The target is the N-terminal domain of the Holliday junction DNA helicase RuvA from Leptospira.

Target sequence: MISGLKGILRKLEVGFVHIETGGITYEVTISFKTYLELKNLPLLKEVQLQIFHSINERGQKLFGFLTEQDKEFFKVMKGLQGIGELTALKILSFFSAEDLYRIVQSGEVKELEKIPKVKGKTSEKIFLR

Starting binder: SEEQRKEFYEALKEFLLFLIDGEGGLSEEEKKEKARKKLKRLREVAGDIDLFEELFKEAKEKQ

Folding the sequences together gives this model.
Amino acid sequence: MISGLKGILRKLEVGFVHIETGGITYEVTISFKTYLELKNLPLLKEVQLQIFHSINERGQKLFGFLTEQDKEFFKVMKGLQGIGELTALKILSFFSAEDLYRIVQSGEVKELEKIPKVKGKTSEKIFLR
Amino acid sequence: SEEQRKEFYEALKEFLLFLIDGEGGLSEEEKKEKARKKLKRLREVAGDIDLFEELFKEAKEKQ
Repeated sequence: MISGLKGILRKLEVGFVHIETGGITYEVTISFKTYLELKNLPLLKEVQLQIFHSINERGQKLFGFLTEQDKEFFKVMKGLQGIGELTALKILSFFSAEDLYRIVQSGEVKELEKIPKVKGKTSEKIFLR
Repeated sequence: SEEQRKEFYEALKEFLLFLIDGEGGLSEEEKKEKARKKLKRLREVAGDIDLFEELFKEAKEKQ
């Protein structure tokens, strides 16, 4: 099981990243929020991601997160009945575990306005799927 | 209790799914009002149990 990857950022797209380490290039599925954070880095920069290694009868997939908190939040969301891996990633595109904690503790809906809006053709396409 | 735990997770699910998927045809103000109601319910359900704290304990410990 792969729980983390540290390597060279070879490719960055909406929905995935390529990380090269030890002569191997890994394709890692990421949230749109993570994409936005990574796109501010130059290509070929070294990055480190926390990894959830999804293994099932259909195959394998690596999901990548910038923090352990987001990885744990993803695992909690994925464990809810009716929420799959892609929906859990979609939730993380709107807010982190830390954001959600702040919102619920305050009870103020206006705290939702502090979360970067991911509205756009690409984000709406992901959201509607 | 198990009943409280189930109710908390259902409220959490309803809140999160509304935020990311919503209801079509709602104005910005209608979305905010519905979000406020779901948040209020989530806080009410979580108020007497530590399930909310357990869910986010890693976020608190990273300070």

None of these binders has been made or tested, and all structures and binding effects are predictions.

## Candidate 1

Leu12Asp and Leu16Asp in binder helix 1 accompany Leu39Phe in helix 2. Leu12 grazes target Met77 and Leu100, Leu16 packs against both plus Ile91 and Phe95, and Leu39 meets target Ile103, Val104 and Gly107.

With these mutations in place, predicted engagement is far worse than for the parent sequence (the best design so far), and no reliable pose emerges. Burying carboxylates among hydrophobic side chains is a likely cause, although Leu39Phe may contribute.

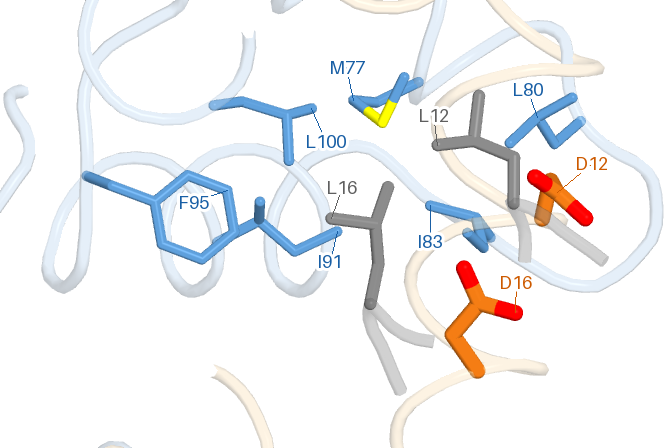
Leu16Asp and Leu12Asp overlaid on the parent pose near target Met77, Ile91 and Leu100, with old side chains gray, new ones orange and target residues blue. Here and below, any dashes link polar atoms that lie close in one sampled model; the text goes by what most predictions agree on, which may be fewer bonds.

## Candidate 2

The mutations are Tyr9Lys, Leu19Phe and Leu55Phe. In helix 1, Tyr9 rests on target Leu80, and Leu19 on target Phe95 and Leu112. In helix 3, Leu55 brushes target Val76.

Modelling suggests essentially unchanged binding, so the parent sequence stays. Lys9 keeps its contact, Phe19 adds target Phe94 and Ile115, and Phe55 settles against target Val76. Losses elsewhere, including Leu17 against target Ile83, may offset the extra packing.

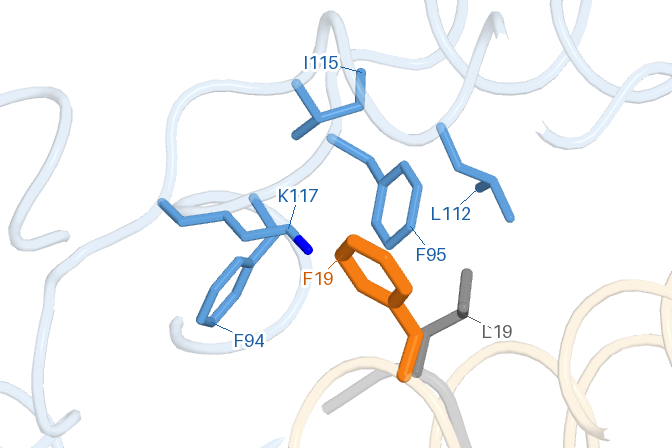
Leu19Phe beside target Phe94, Phe95, Leu112 and Ile115.

## Candidate 3

Arg43Met replaces a helix 2 residue that hydrogen-bonds to the backbone of target Val104 and Gln105 and lies against Val104 and Gly107.

The mutation is predicted to hurt binding and is dropped. The binder's placement becomes uncertain, probably because methionine's side chain cannot donate those hydrogen bonds.

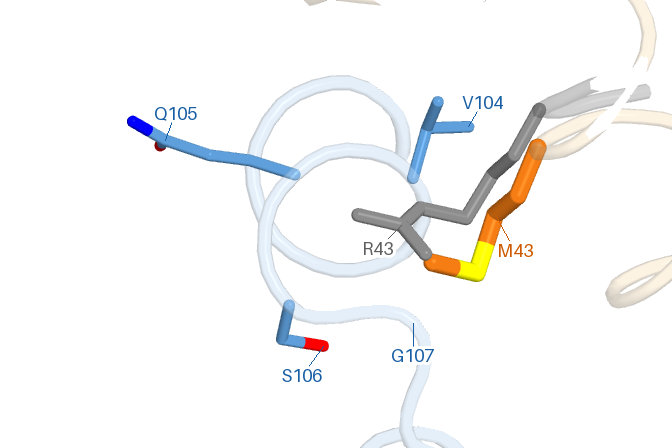
Arg43Met beside target Val104, Gln105 and Gly107.

## Candidate 4

Phe15Ile, Leu16Asn and Leu19Arg all fall in helix 1. The original residues together cover target Met77, Ile91, Phe95, Leu100 and Leu112.

Relative to the parent sequence, which is kept, the computed interaction is far weaker, with no dependable pose. An amide and a charge probably suit this nonpolar surface poorly, though no mutation is isolated.

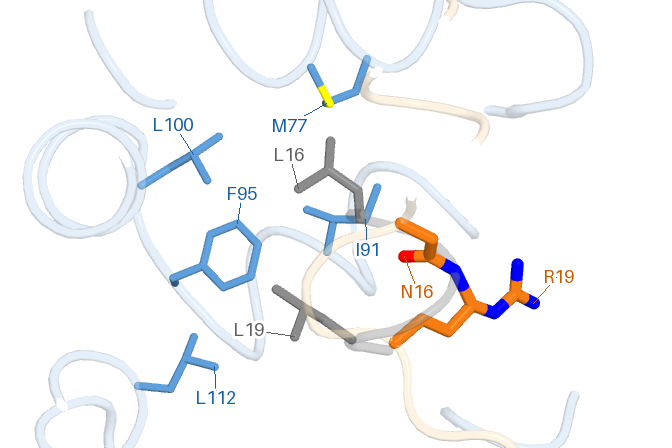
Leu16Asn and Leu19Arg overlaid on the parent pose near target Met77, Phe95 and Leu112.

## Candidate 5

This candidate combines Ala35Leu in helix 2 with Phe52Trp and Glu53His in helix 3. Ala35 just reaches target Val109 and Leu112, Phe52 lies on target Tyr101 and Val104, and Glu53 skims that tyrosine.

For this set, predicted binding is about steady, and it is not adopted. Leu35 packs more fully, Trp52 adds target Leu100, and His53 makes no lasting contact. More bulk here brings no evident net benefit.

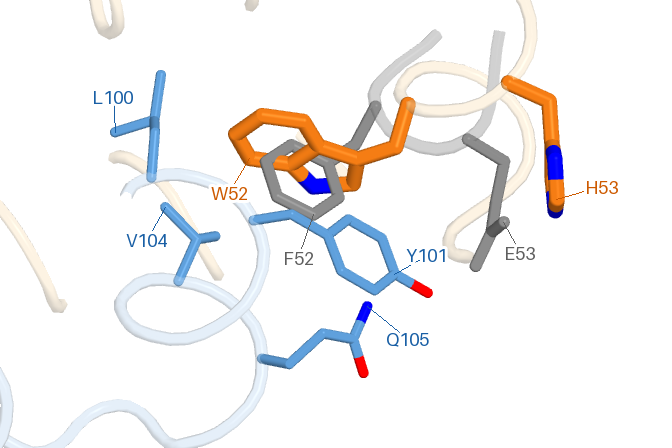
Phe52Trp and Glu53His near target Leu100, Tyr101 and Val104.

## Candidate 6

Lys6Glu, Lys32Arg and Glu53Phe alter one residue in each helix. Lys6 has no stable target partner, Lys32 forms a salt bridge with target Glu113, and Glu53 grazes target Tyr101.

With these in place, the target is predicted to be engaged about as well as by the parent sequence, which stays. Arg32 preserves the bridge, as expected for another cation. Phe53 packs against target Tyr101, while Ala59 loses target Gln69.

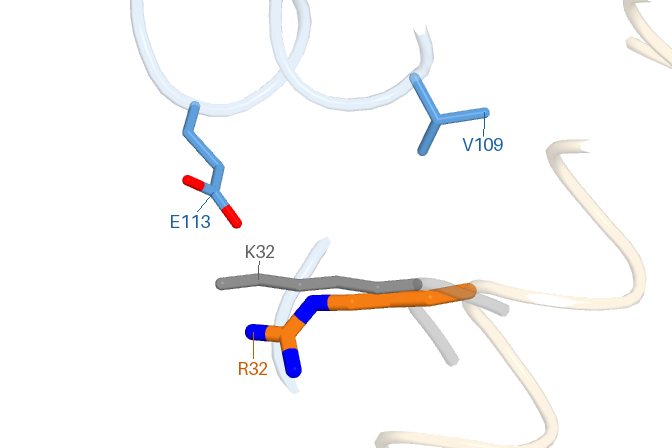
Lys32Arg beside target Val109 and Glu113.

## Candidate 7

Leu55Glu puts a charge where helix 3 lightly touches target Val76.

The calculation suggests little change in binding, and the mutation is not kept. Glu55 brushes target Gln69 and Val76 while contacts shift elsewhere. The position is probably exposed enough for a carboxylate to stay solvated.

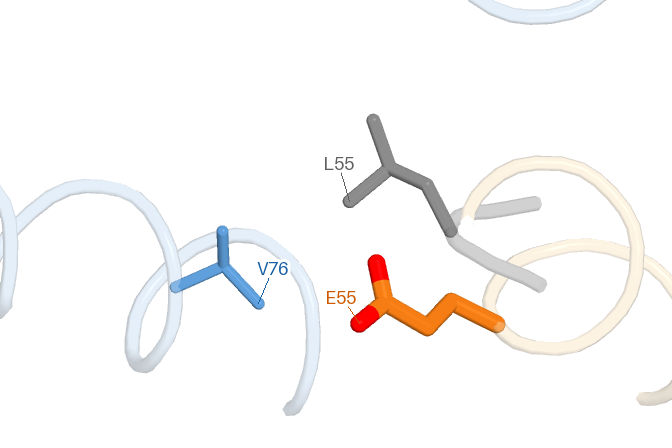
Leu55Glu near target Val76, with the parent binder overlaid on the new pose.

## Candidate 8

Leu17Ile changes the branching of a helix 1 side chain resting on target Ile83.

In the model, this neither helps nor hurts binding appreciably, so leucine stays. Ile17 makes the same contact, suggesting that either shape serves.

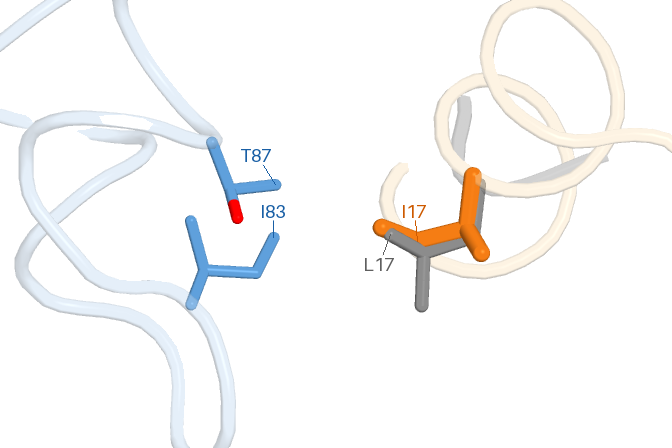
Leu17Ile beside target Ile83 and Thr87.

## Candidate 9

Lys32Arg returns with Phe52Met and Lys60Arg. Lys32 pairs with target Glu113. In helix 3, Phe52 covers target Tyr101 and Val104, and Lys60 just reaches the same tyrosine.

Relative to the parent sequence, the predicted interaction is stronger, and all three mutations carry forward. Each new residue keeps its predecessor's partners, and Leu39 gains target Glu108. Flexible methionine may fit more easily, but the contacts do not clearly explain the gain.

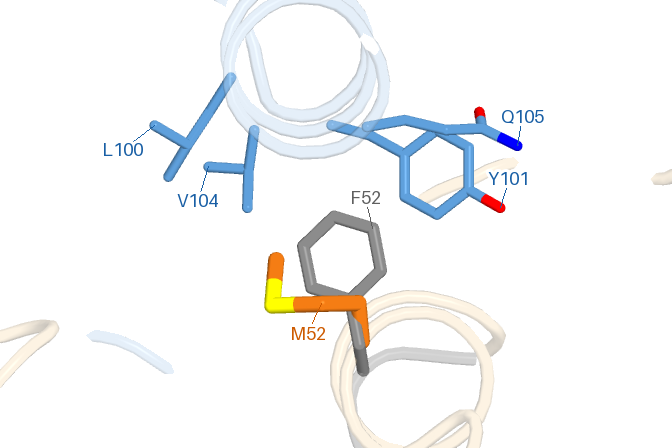
Phe52Met beside target Leu100, Tyr101 and Val104.

## Candidate 10

The mutations are Leu19Phe, Arg43Ile and Arg60His. Leu19 meets target Phe95 and Leu112, Arg43 bonds to the target backbone at Val104 and Gln105, and Arg60 skims target Tyr101.

For this combination, computed binding is far lower, without a trustworthy pose, and it is discarded. Since candidate 2 tolerates Phe19, the lost hydrogen-bond donor at position 43 is a likelier cause.

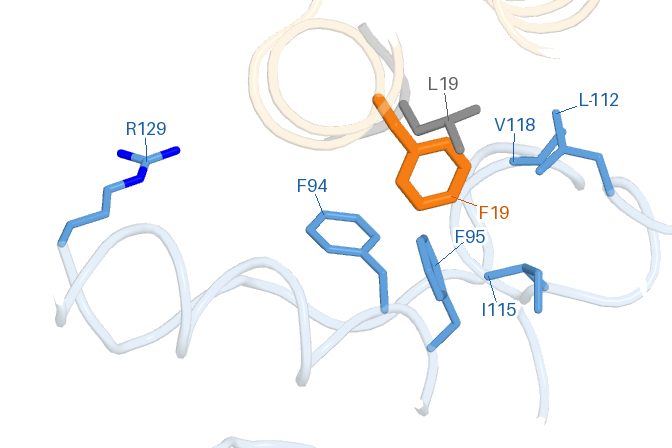
Leu19Phe among target Phe94, Phe95, Leu112 and Ile115.

## Candidate 11

Phe15Tyr, Ala35Met and Leu55His span all three helices. Phe15 now lightly touches target Leu100 and Ile103, Ala35 sits against target Val109, and Leu55 grazes target Val76.

With these in place, modelled engagement is far worse, so the parent sequence stays. No reliable pose shows why. Tyrosine's hydroxyl may be costly in nonpolar surroundings, but the other mutations could share the blame.

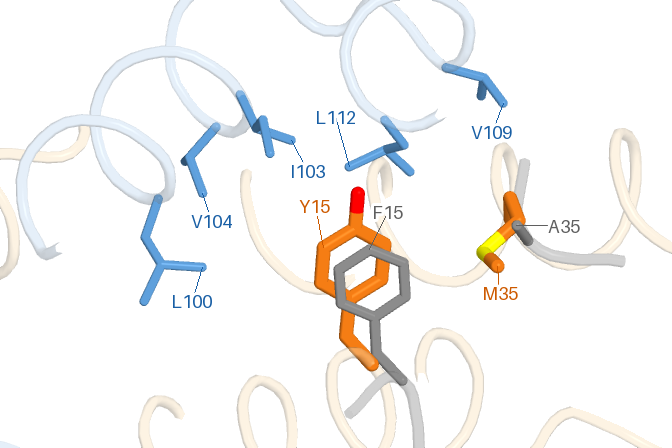
Phe15Tyr and Ala35Met near target Leu100, Ile103 and Val109.

## Candidate 12

Tyr9Phe, Phe15Met and Arg43Phe come together. Tyr9 leans on target Leu80, Phe15 brushes target Leu100 and Ile103, and Arg43 hydrogen-bonds to the target backbone.

Modelling suggests much poorer binding, with uncertain placement, and the set is dropped. Position 43 again loses its donor, consistent with candidate 3, although the helix 1 changes may also matter.

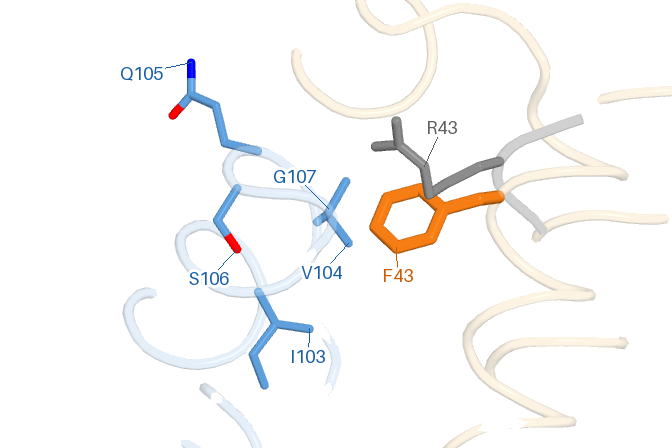
Arg43Phe beside target Val104, Gln105 and Gly107.

## Candidate 13

Tyr9Arg replaces the helix 1 ring that lies against target Leu80.

The mutation is predicted to help binding and joins the parent sequence. Arg9 keeps the contact, presumably through its aliphatic stem. Met52 gains target Leu100 and Phe56 gains target Glu72 and Val76, while Leu16 loses target Leu100 and Leu39 loses target Glu108. The benefit may come indirectly from how helix 3 sits.

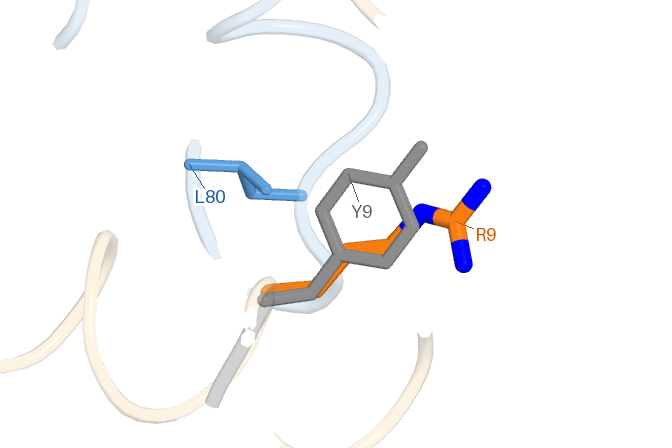
Tyr9Arg beside target Leu80.

## Candidate 14

This candidate carries Arg9Ala, Phe15Arg and Leu42Pro. Arg9 contacts target Leu80, Phe15 rests on target Ile103, and Leu42 in helix 2 skims target Val104.

Relative to the parent sequence, which remains, the modelled interaction is far weaker and lacks a convincing pose. Proline may disrupt helix 2, and Arg15 would bring charge to a hydrophobic patch.

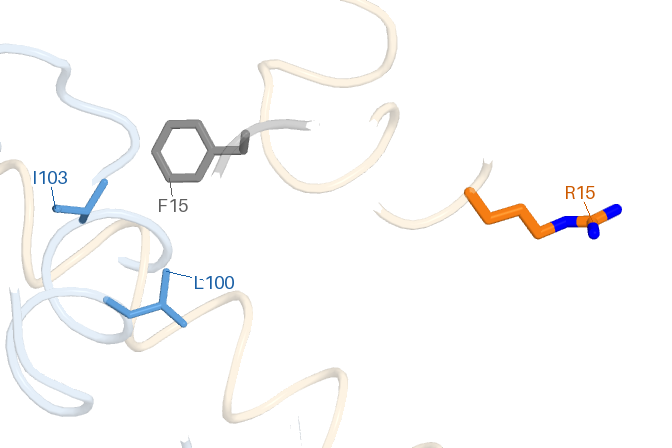
Phe15Arg overlaid on the parent pose near target Leu100 and Ile103.

## Candidate 15

The mutations are Lys40Arg, Arg43Lys and Lys62Ser. Lys40 in helix 2 has no lasting target contact, and Arg43 bonds to the backbone of target Val104 and Gln105. Lys62, in the terminal loop, makes a backbone hydrogen bond to target Lys75.

For this set, predicted binding is higher, and all three carry forward. Lys43 still bonds to target Gln105, Ser62 retains the backbone bond, and Arg40 stays unengaged. Asp50 gains a hydrogen bond to target Tyr101, and Leu16 trades target Phe95 for Leu100. Lysine probably preserves the needed donor, but no single mutation can be credited.

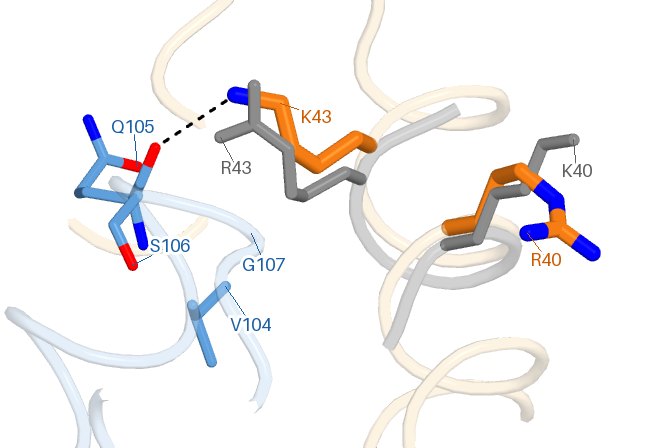
Arg43Lys and Lys40Arg with target Val104, Gln105 and Gly107.

## Candidate 16

Asp21Glu lengthens a helix 1 side chain with no stable target contact.

With it in place, predicted engagement is worse, so aspartate stays. Glu21 also finds no partner. Leu16 loses target Leu100 and Ile20 loses target Phe94, but other contacts form, leaving the cause unclear.

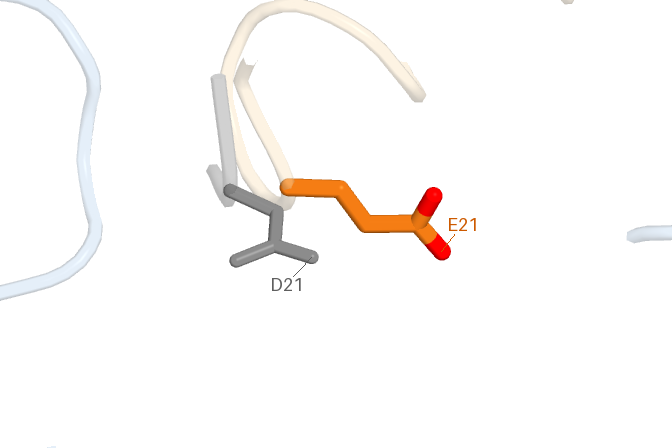
Asp21Glu, with no target residue close enough to draw.

## Candidate 17

Arg36Leu in helix 2 accompanies Leu55Pro and Arg60Ile in helix 3. Arg36 lies against target Val109 and Leu55 against target Val76, while Arg60 now forms a salt bridge with target Glu72.

The calculation suggests much poorer binding, with no dependable pose, and the set is discarded. A proline within the helix and removal of the bridging charge are both plausible causes.

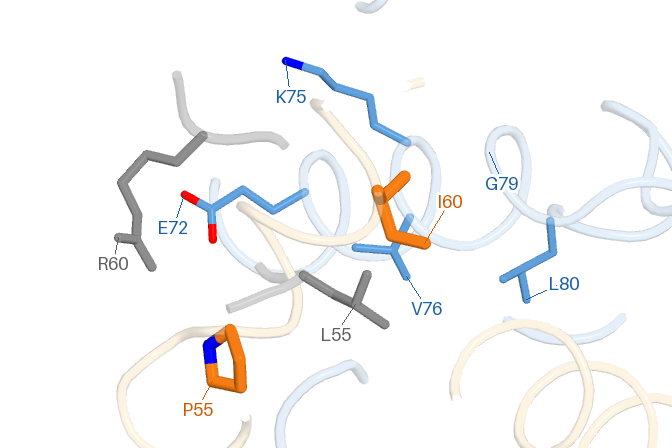
Arg60Ile and Leu55Pro overlaid on the parent pose near target Glu72, Lys75 and Val76.

## Candidate 18

Leu12Ser, Glu28Lys and Asp50Asn are combined. Leu12 rests on target Leu80, Glu28 in helix 2 grazes target Lys117, and the loop residue Asp50 hydrogen-bonds to target Tyr101.

Together they are predicted to hurt binding greatly, and none is kept. Ser12 only brushes target Leu80, while Lys28 and Asn50 have no steady partners. Reduced packing, the missing hydrogen bond and repulsion between lysines could each contribute.

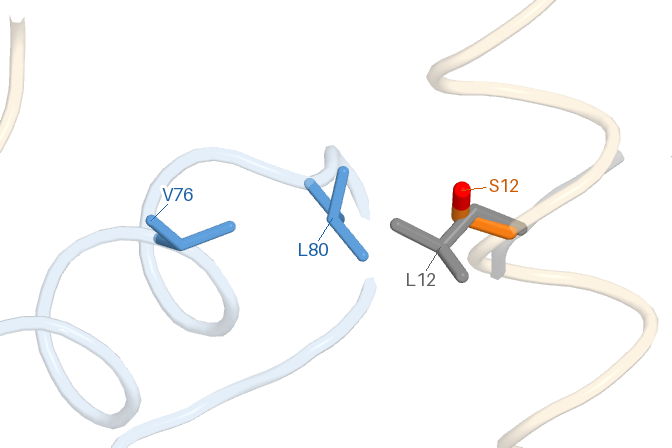
Leu12Ser near target Val76 and Leu80.

## The resulting design

Candidate 15 is the best overall: SEEQRKEFREALKEFLLFLIDGEGGLSEEEKREKARKKLRRLKEVAGDIDLMEELFKEARESQ

It carries Tyr9Arg, Lys32Arg, Lys40Arg, Arg43Lys, Phe52Met, Lys60Arg and Lys62Ser. Its predicted binding is far better than the starting binder's, and its interface is modelled with confidence.

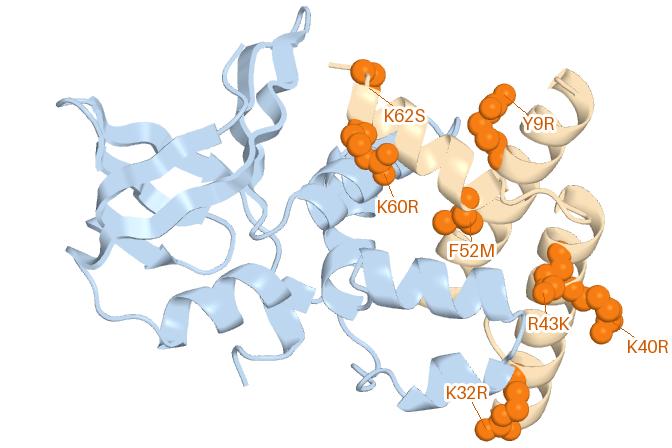
The final complex, with the target pale blue, the binder pale orange and side chains that differ from the start as orange spheres.

## What this target wants

The predictions favor a hydrophobic face on helix 1, where binder Leu12, Phe15, Leu16, Leu17, Leu19 and Ile20 cover a target surface including Met77, Leu80, Ile83, Ile91, Phe95, Leu100 and Ile103. Binder Leu39, Met52 and Phe56 extend this packing from the other helices.

Around that face, they favor arginine at binder position 9 and a cationic donor, lysine or arginine, at 43 for the backbone of target Gln105. The best model also pairs binder Arg32 with target Glu113, Arg60 with target Glu72, and Asp50 with target Tyr101.

They disfavor nonpolar residues at 43 and glutamate at 21. Judging only from combined mutations, they also disfavor polar or charged residues on the hydrophobic face and prolines within helices. Simply adding hydrophobic bulk brings no clear predicted gain.